Nanobody design notes: an XRE family transcriptional regulator from Bacteria

The target is an XRE family transcriptional regulator from Bacteria; the sequence may be one domain of it. Residues are numbered sequentially along each chain.

Target sequence: MGLDQVIGKNIKAFREHLNYTQQEISDYLGISQPAYVKYEKGETVVPLEAMEKLASLYNVEEYDLMEENDQLFQTSVACAYRKTGNVGDLSQISQFQKIVKNYIQMCDELEK
Starting nanobody: EVQLVESGGGLVQAGGSLRLSCVASGITLSPLASAWYRQPPGNERDWVATIGPRSTSYADSVKGRFTVSRDNAKNTLYLQMNSLEPEDTATYYCWDYSYNIWGQGTLVTVSS

Predicted complex (target, then binder):
């Protein structure tokens, strides 16, 4: 399965499990819903900027979305927020999860 | 100048081997993903192999015969092709995820 298909499968799985609509994610990314649907189908390249935003929203690294890894999906979903509002909420959730991830990484480095 | 340049293509008999190279200049090869694609004569471009930071992946038609690798010091992506078959005849392209750029391609012709 090529890279675009792997990415599309992963971002669809995360979105569906967390009960986000395609419209909500496309609004968060600043693109049209049809353009986002093509990402999920693996029909177009997901740009790096969009990949960074999705990784932040789903609390993973960009390369995690590029590999088939069911274990990572289950672990990350345990930390992700469920939807409670509009696209503005998704941006705030994404920023909060990035802050938490960076804090955990700093704590891990200090224990060394 | 930003570019990817493939080389190493040519005419080879079935059962033979070739190693393709893709040298990046003006950029560093993506730490997230680089890939090889191929376009058989008269057909659409097909995914061949992807190399990421932790793993490699291959199309079913080339598994066990082709190996993708990279040398970061030389900023170069490689494709080792063994046990070549006439169906492997195509123009081979390298691709860099971060910049979403393609090389010009190198022609591989496998004669029976």
């Amino acid at each position: 399965m090529g890279l675009d298909q792997v990415i599309g499968k992963n971002i669809k799985a995360f979105r569906e499990h967390l009960n986000y609509t395609q419209q909500e994610i496309s609004d968060y990314l600043g693109i049209s819903q049809p353009a986002y649907v093509k990402y999920e189908k693996g029909e177009t390249v997901v740009p790096l900027e969009a990949m960074e935003k999705l990784a932040s929203l789903y609390n993973v690294e960009e390369y995690d979305l590029m590999e088939e890894n069911d274990q990572l999906f289950q672990t990350s979903v345990a930390c992700a927020y469920r939807k409670t509002g509009n696209v503005g909420d998704l941006s705030q959730i994404s920023q909060f999860q990035k802050i938490v991830k960076n804090y955990i990484q700093m704590c891990d480095e200090l224990e060394k | 100048e930003v570019q990817l340049v493939e080389s190493g293509g040519g005419l080879v008999q079935a059962g033979g081997s070739l190693r393709l190279s893709c040298v990046a200049s003006g950029i560093t090869l993506s730490p997230l993903a680089s890939a090889w694609y191929r376009q058989p004569p008269g057909n659409e471009r097909d995914w061949v192999a992807t190399i990421g930071p932790r793993s490699t992946s291959y199309a079913d038609s080339v598994k066990g015969r082709f190996t993708v690798s990279r040398d970061n010091a030389k900023n170069t992506l490689y494709l080792q092709m063994n046990s070549l078959e006439p169906e492997d005849t195509a123009t081979y392209y390298c691709w860099d995820y971060s910049y979403n750029i393609w090389g010009q391609g190198t022609l591989v012709t496998v004669s029976s």

Every structure and every effect described here was computed, with the modelled complex judged at its binding interface; nothing was measured in a laboratory.

The first mutant combined Leu32Lys in CDR1 with Tyr97Lys in CDR3. In the starting design, Leu32 packed against target residues Glu62, Tyr63 and Met66. Tyr97 packed on target Val45, Leu48, Met51 and Met66, and its side chain hydrogen-bonded to the backbone of Val46. Relative to the starting design, the pair was predicted to make the nanobody a far poorer binder of the target, so the start was kept. The model gave no trustworthy placement of the new side chains. A likely reason is that two positive charges were brought to largely nonpolar surroundings, though the two mutations cannot be separated.

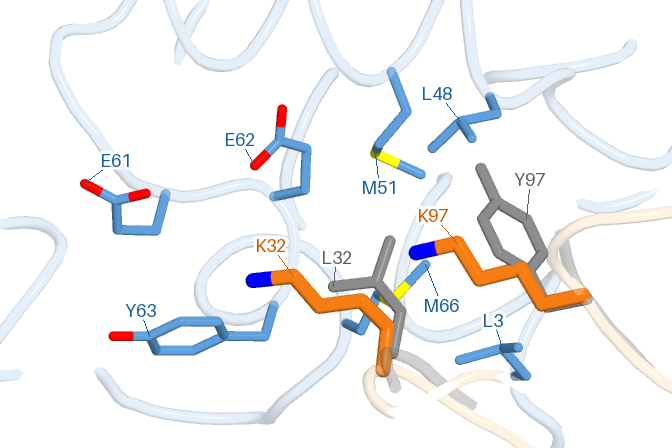
Leu32Lys and Tyr97Lys laid onto the earlier design's pose, near target residues Leu48, Met51, Glu62, Tyr63 and Met66; old side chains are gray, new ones orange and the target's residues blue. Each close-up shows one of several predicted models, with close polar atoms joined by dashes; only those that persist from model to model count as bonds in the text.

The second mutant carried Ser55Asp in CDR2 and Tyr97Ser in CDR3. Ser55 had hydrogen-bonded to target Glu67, while Tyr97 made the broad contacts already described. Here the two mutations were predicted to lower binding greatly, and the start remained the best design so far. No reliable binding pose came out. Aspartate would put a negative charge near Glu67, and serine is far smaller than tyrosine; either change, or both, may have contributed.

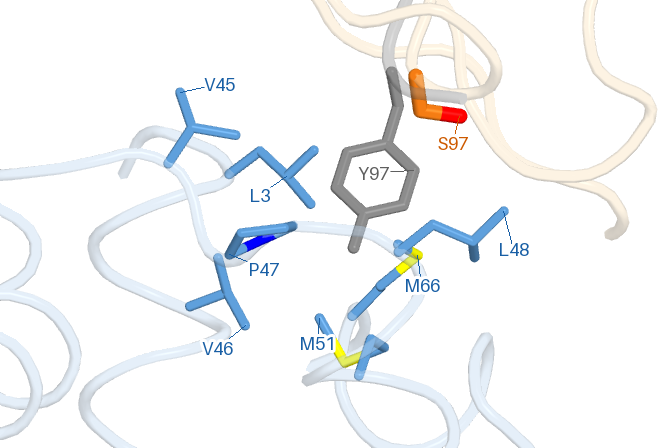
Tyr97Ser laid onto the earlier design's pose, with target residues Val45, Val46, Leu48, Met51 and Met66 among those drawn.

Next came Pro53Leu in CDR2 with Asn100Gly in CDR3. Pro53 packed on target Tyr63, and Asn100 packed on target Val45. Pro53Leu with Asn100Gly: a much worse binder, by prediction, and the design was not carried forward. The modelled complex was too uncertain to show new contacts. Glycine has no side chain with which to replace asparagine's packing, which may have mattered, but the effect of leucine at position 53 was not isolated.

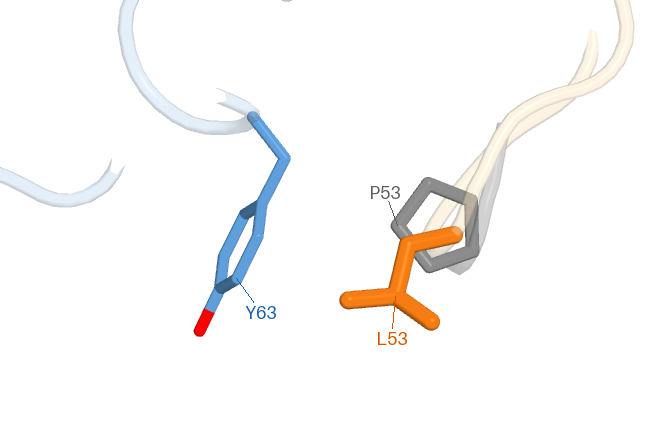
Pro53Leu laid onto the earlier design's pose, beside target residue Tyr63.

The next mutant had a single mutation, Leu32Phe in CDR1, replacing the leucine that packed on target Glu62, Tyr63 and Met66. It seems from the prediction that this variant would bind the target less strongly than the best design so far, which was therefore kept. Phe32 packed on Leu48, Glu62 and Met66, gaining Leu48 but losing Tyr63, and the nanobody's Tyr97 no longer packed on Met51. The larger aromatic ring probably shifted its neighbors, trading some contacts for others without a net benefit.

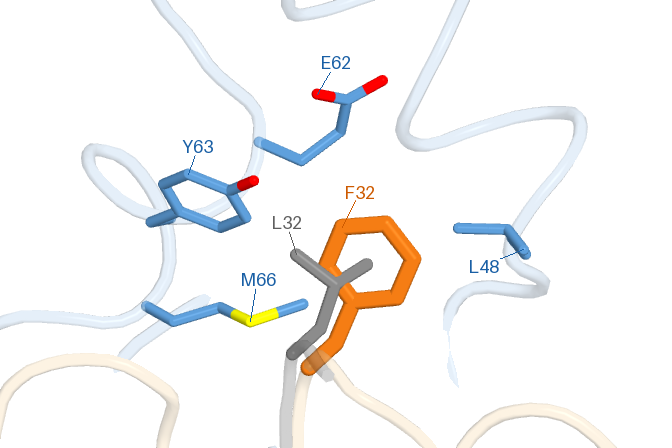
Leu32Phe, with target residues Leu48, Glu62, Tyr63 and Met66.

Ser98Thr, also a single mutation, sat in CDR3, where Ser98 made only marginal contact with target Leu48. In the models, the Ser98Thr variant engaged the target more strongly than the starting design did, and it became the best design so far. Thr98 was still only at the edge of Leu48, and Tyr97 lost its packing on Met51. The contacts therefore do not explain the gain.

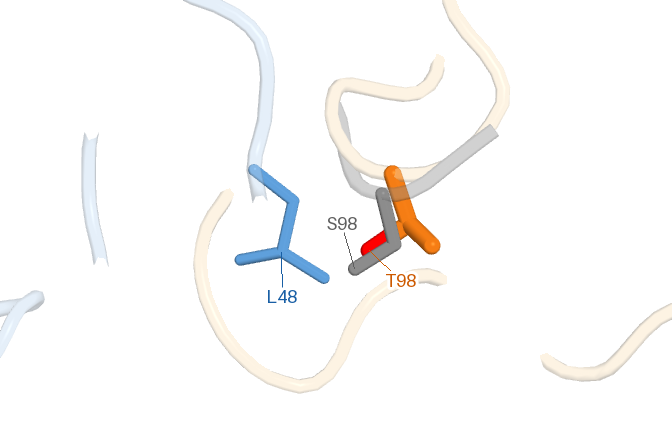
Ser98Thr, near target residue Leu48.

On that new background, Arg54Tyr in CDR2 was paired with Asn100His in CDR3. Arg54 packed on target Tyr63 and formed salt bridges with Asp64 and Glu67; Asn100 packed on Val45. Introducing this pair was predicted to lower binding to the target severely, and the Ser98Thr design was retained. The new arrangement could not be modelled with confidence. Losing arginine's positive charge beside two acidic residues is a plausible cause, but the histidine mutation may have contributed too.

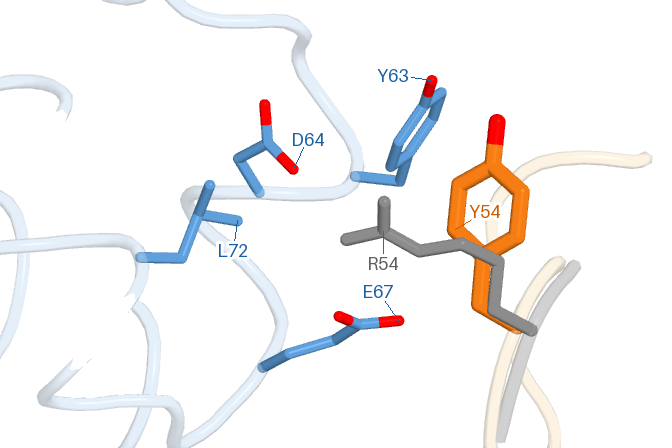
Arg54Tyr laid onto the earlier design's pose, with target residues Tyr63, Asp64, Glu67 and Leu72.

Another mutant joined Leu32Val in CDR1 to Arg54Thr in CDR2. Leu32 still packed on target Glu62, Tyr63 and Met66, and Arg54 kept its packing on Tyr63 and its two salt bridges. Relative to the best design so far, the two mutations were predicted to make the nanobody a far poorer binder, and they were dropped. No dependable pose was available. Valine is smaller than leucine and threonine is uncharged, so both packing and charge pairing may have suffered.

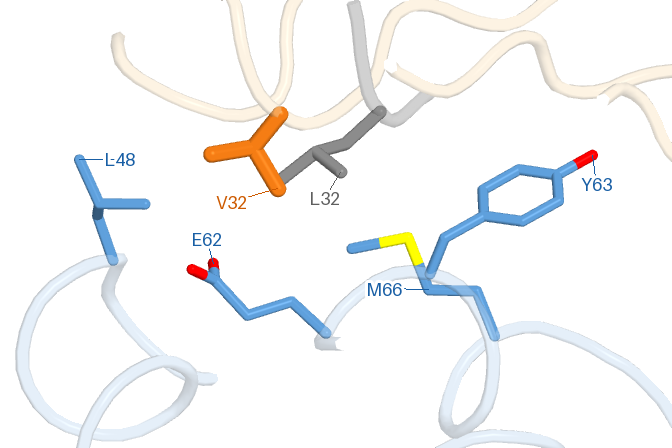
Leu32Val, with target residues Leu48, Glu62, Tyr63 and Met66.

Arg54Tyr then appeared with Tyr97Phe. The arginine had the same contacts as before. Tyr97 now packed on target Val45, Leu48 and Met66, with its side chain hydrogen-bonded to the Val46 backbone. Here the pair was predicted to lower binding by a wide margin, and the best design so far stood. Its contacts could not be resolved. The mutant lost both arginine's charge and tyrosine's hydroxyl group; which mattered more is unknown.

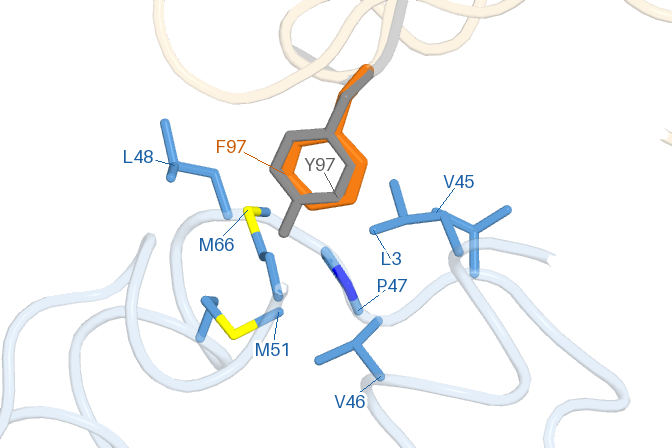
Tyr97Phe laid onto the earlier design's pose, with target residues Val45, Val46, Leu48, Met51 and Met66 among those drawn.

Thr50Leu in CDR2 and Tyr97Leu in CDR3 were tried together. Thr50 sat at the margin of target Leu3, while Tyr97 held its packing and its hydrogen bond to the Val46 backbone. Thr50Leu with Tyr97Leu: a far worse binder, according to the models, and not carried forward. The prediction settled on no convincing pose. Leucine at 97 is nonpolar but lacks an aromatic ring and a hydroxyl group, a possible reason that leaves the role of Leu50 open.

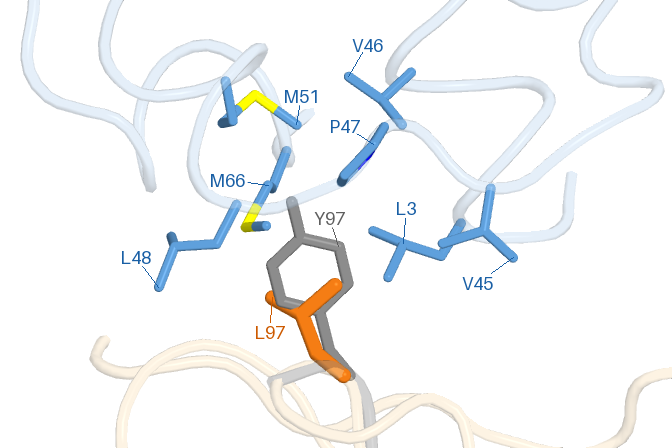
Tyr97Leu laid onto the earlier design's pose, with target residues Val45, Val46, Leu48, Met51 and Met66 among those drawn.

Trp95Tyr, a lone mutation in CDR3, replaced a tryptophan that packed on target Leu3 and Val45. It seems from the prediction that this variant would bind the target much less strongly than the best design so far, which was unchanged. The computed pose was too doubtful to read new contacts from. Tyrosine is smaller and more polar than tryptophan, so on this background it may have covered the nonpolar residues less well.

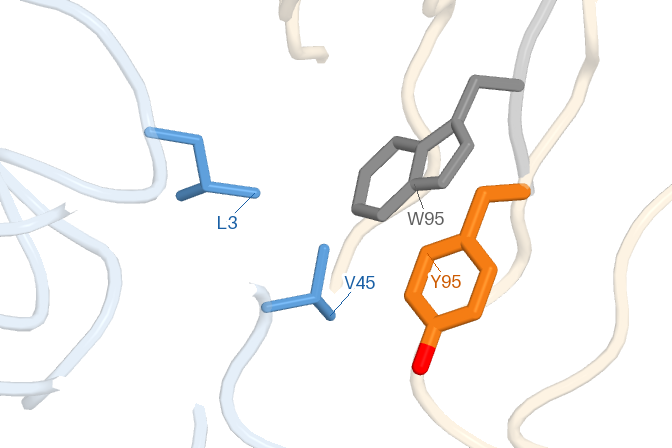
Trp95Tyr, with target residues Leu3 and Val45.

The next mutant changed two neighbors in CDR2, Arg54Tyr and Ser55Asn. Arg54 packed on target Tyr63 and paired with Asp64 and Glu67; Ser55 hydrogen-bonded to Glu67. In the models, this variant engaged the target less strongly than the best design so far did, and it was set aside. Tyr54 kept the packing on Tyr63 but not the salt bridges, while Asn55 hydrogen-bonded to both Tyr63 and Glu67. The lost charge pairing probably outweighed the added hydrogen bond.

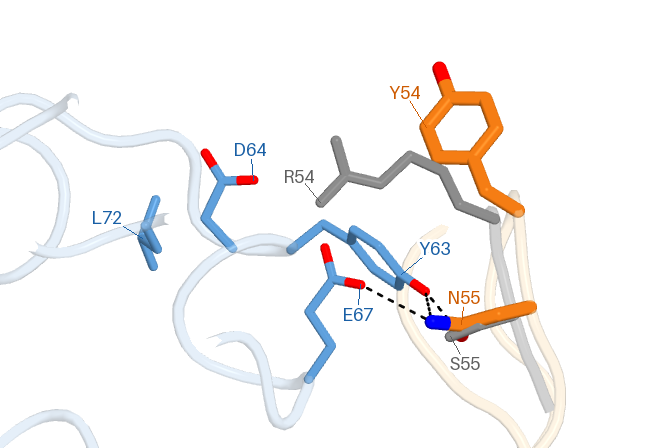
Arg54Tyr and Ser55Asn, with target residues Tyr63, Asp64, Glu67 and Leu72.

Pro53Ile in CDR2 was combined with Tyr97Glu in CDR3. Pro53 packed on target Tyr63; Tyr97 packed on Val45, Leu48 and Met66 and hydrogen-bonded to the Val46 backbone. Introducing the pair was predicted to lower binding to the target drastically, leaving the best design so far in place. The new side chains had no credible modelled position. A negative charge among nonpolar residues is a likely problem at 97, although Pro53Ile was not tested separately.

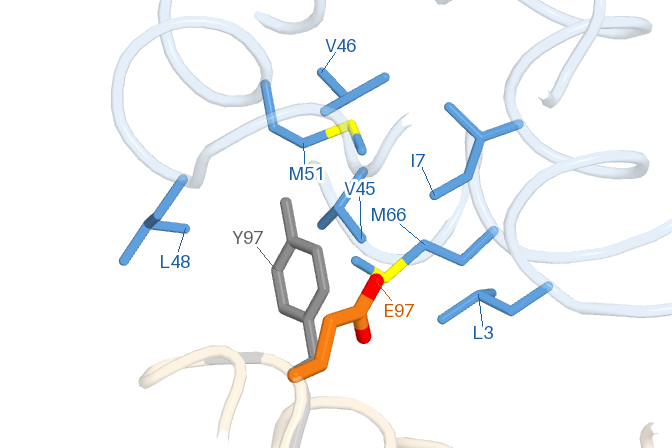
Tyr97Glu laid onto the earlier design's pose, with target residues Val45, Val46, Leu48, Met51 and Met66 among those drawn.

Tyr97His tested position 97 by itself, starting from the same tyrosine packing and hydrogen bond. Relative to the best design so far, it was predicted to make the nanobody a far poorer binder of the target, and it was not kept. Where the histidine would sit remained unclear. It is aromatic, but smaller and more polar than tyrosine, which probably suits these nonpolar neighbors less well.

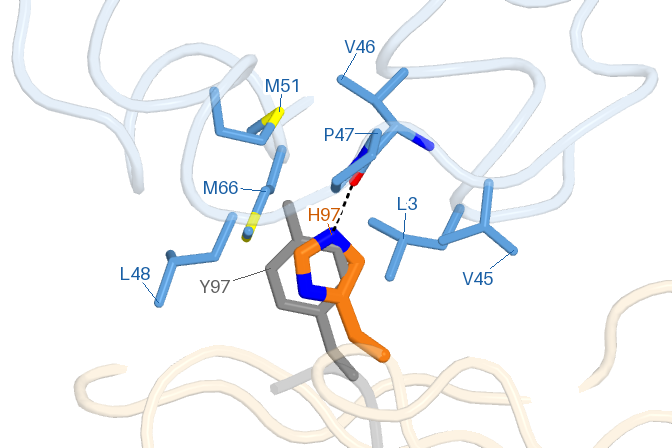
Tyr97His, with target residues Val45, Val46, Leu48, Met51 and Met66 among those drawn.

Leu32Met in CDR1 came with Arg54Ile in CDR2. Leu32 packed on target Glu62, Tyr63 and Met66, and Arg54 contributed packing on Tyr63 and salt bridges to Asp64 and Glu67. Here the two mutations were predicted to lower binding strongly, and the best design so far was kept. The complex was not modelled reliably. Isoleucine cannot replace arginine's charge, a plausible reason, but the effect of methionine at 32 cannot be separated.

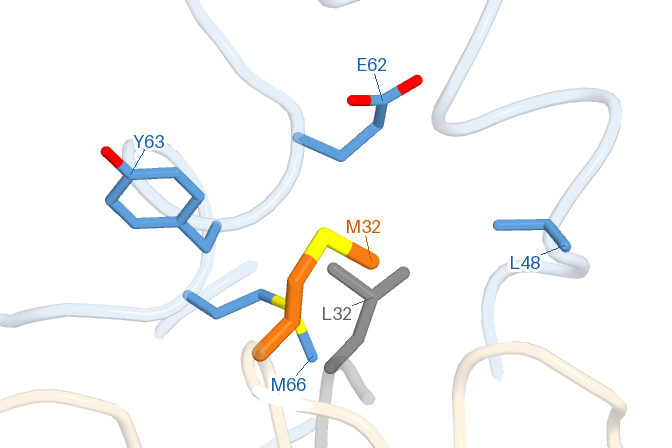
Leu32Met, with target residues Leu48, Glu62, Tyr63 and Met66.

Thr50Asn in CDR2 was joined by Trp95Ser in CDR3. Thr50 lay at the edge of target Leu3, and Trp95 packed on Leu3 and Val45. Thr50Asn with Trp95Ser: a far worse binder, as predicted by the models, and rejected. No usable pose emerged. Serine is small and polar, so it probably could not replace tryptophan's nonpolar packing; any part played by Asn50 is unknown.

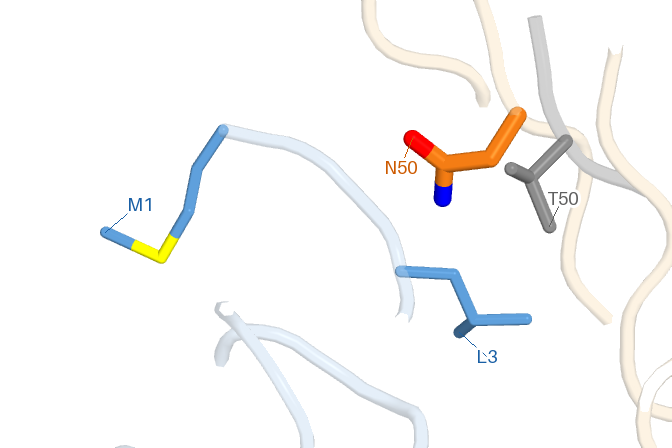
Thr50Asn, with target residues Met1 and Leu3.

Tyr97Met was another single mutation at the CDR3 tyrosine that packed on target Val45, Leu48 and Met66 and hydrogen-bonded to the Val46 backbone. It seems from the prediction that this variant would bind the target far less strongly than the best design so far, which again stood. Its contacts stayed unresolved. Methionine is nonpolar and flexible but not aromatic, suggesting that greasiness alone was not enough here.

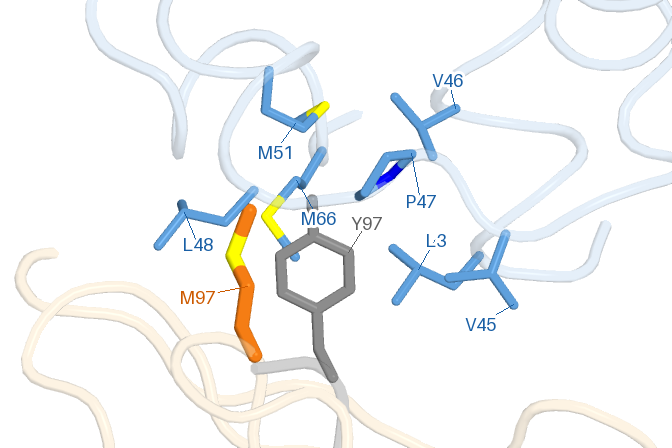
Tyr97Met, with target residues Val45, Val46, Leu48, Met51 and Met66 among those drawn.

Leu32Phe and Trp95Tyr were then combined. Leu32 packed on target Glu62, Tyr63 and Met66, and Trp95 on Leu3 and Val45. In the models, the double mutant engaged the target more strongly than the best design so far did, and it took that place. Phe32 packed on Leu48, Met51, Glu62 and Met66, while Tyr95 kept Val45. Elsewhere on the nanobody, Tyr37 gained a hydrogen bond to Asp4 and packing on Val45, and Trp47 exchanged Met1 for Leu3. Tyr97 lost its hydrogen bond to the Val46 backbone and its packing on Leu48. Each mutation had been predicted to weaken binding when made alone on an earlier design, so the gain probably came from the two aromatic residues settling together into a changed interface.

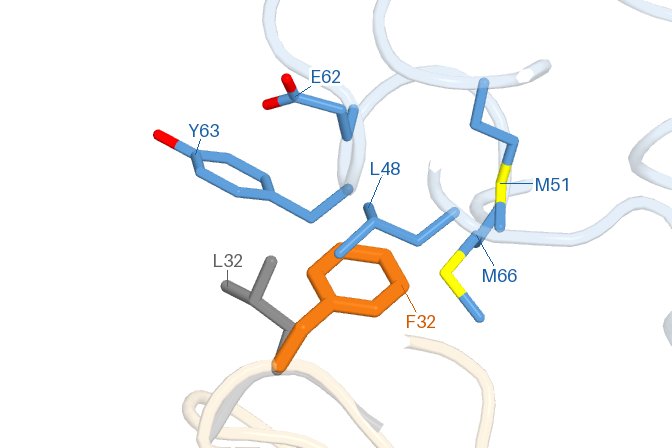
Leu32Phe, with the old binder laid onto the new pose, and target residues Leu48, Met51, Glu62, Tyr63 and Met66.

Ser34Thr in CDR1 and Ser55Gly in CDR2 were added to that double mutant, in which neither serine had a steady contact with the target. Introducing them was predicted to raise binding to the target, and the result became the best design so far. Thr34 and Gly55 also made no steady contact, but the backbone of the nanobody's Phe32 gained a hydrogen bond to target Tyr63. An indirect effect on the loops is possible; the contacts do not show which mutation was responsible.

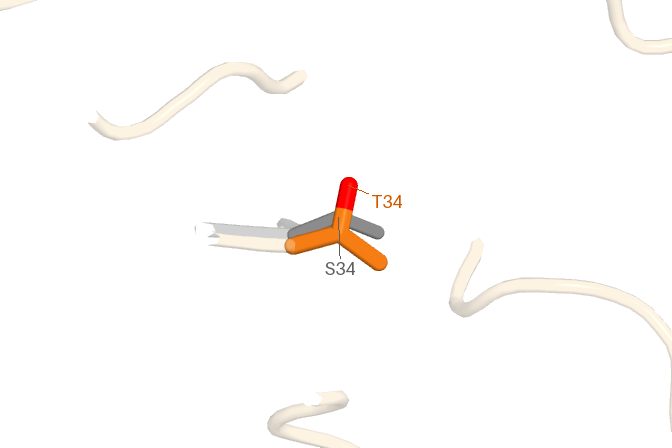
Ser34Thr, with no target residue close enough to be drawn.

This was the best design overall, carrying Leu32Phe, Ser34Thr, Ser55Gly, Trp95Tyr and Ser98Thr, and it was predicted to bind far better than the start.

Final nanobody: EVQLVESGGGLVQAGGSLRLSCVASGITLSPFATAWYRQPPGNERDWVATIGPRGTSYADSVKGRFTVSRDNAKNTLYLQMNSLEPEDTATYYCYDYTYNIWGQGTLVTVSS

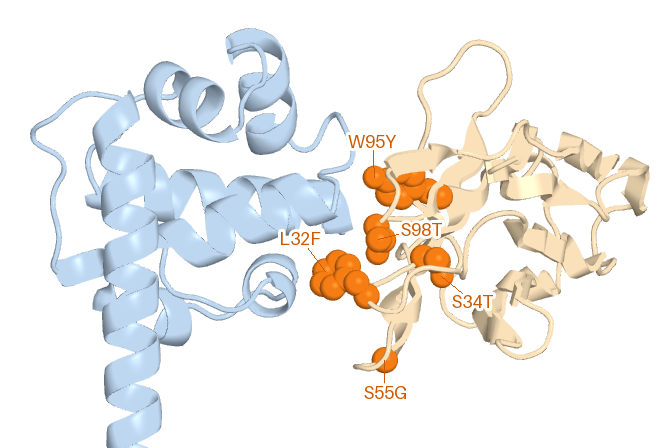
The whole final complex, with the target pale blue, the binder pale orange and the side chains that differ from the start shown as orange spheres.

What this target wants, as far as the predictions go, is an aromatic surface against its nonpolar patch of Leu3, Val45, Leu48, Met51 and Met66. Position 97 mattered most clearly: the predictions favor keeping tyrosine. Histidine and methionine each failed alone, while lysine, serine, phenylalanine, leucine and glutamate failed only in company, so their separate effects are less certain. Positions 32 and 95 are best considered together. Phenylalanine at 32 and tyrosine at 95 were favored as a pair, though each was predicted to be worse alone on an earlier background.

At position 54, the predictions favor arginine, which can pack on Tyr63 and offer a positive charge near Asp64 and Glu67. Tyrosine, threonine and isoleucine there all accompanied weaker predicted binding, but always alongside another mutation. Pro53 and Asn100 are sensible to keep for their packing, with the same caution about paired mutations. Tyr37 and Trp47 also supported the final interface, through Asp4 and Val45 and through Gly2 and Leu3. Small changes at 34, 55 and 98 were compatible with predicted gains, though their contacts do not explain why. The main things to avoid are charged or small polar side chains facing the nonpolar patch, and judging a mutation at 32 or 95 without regard to its partner.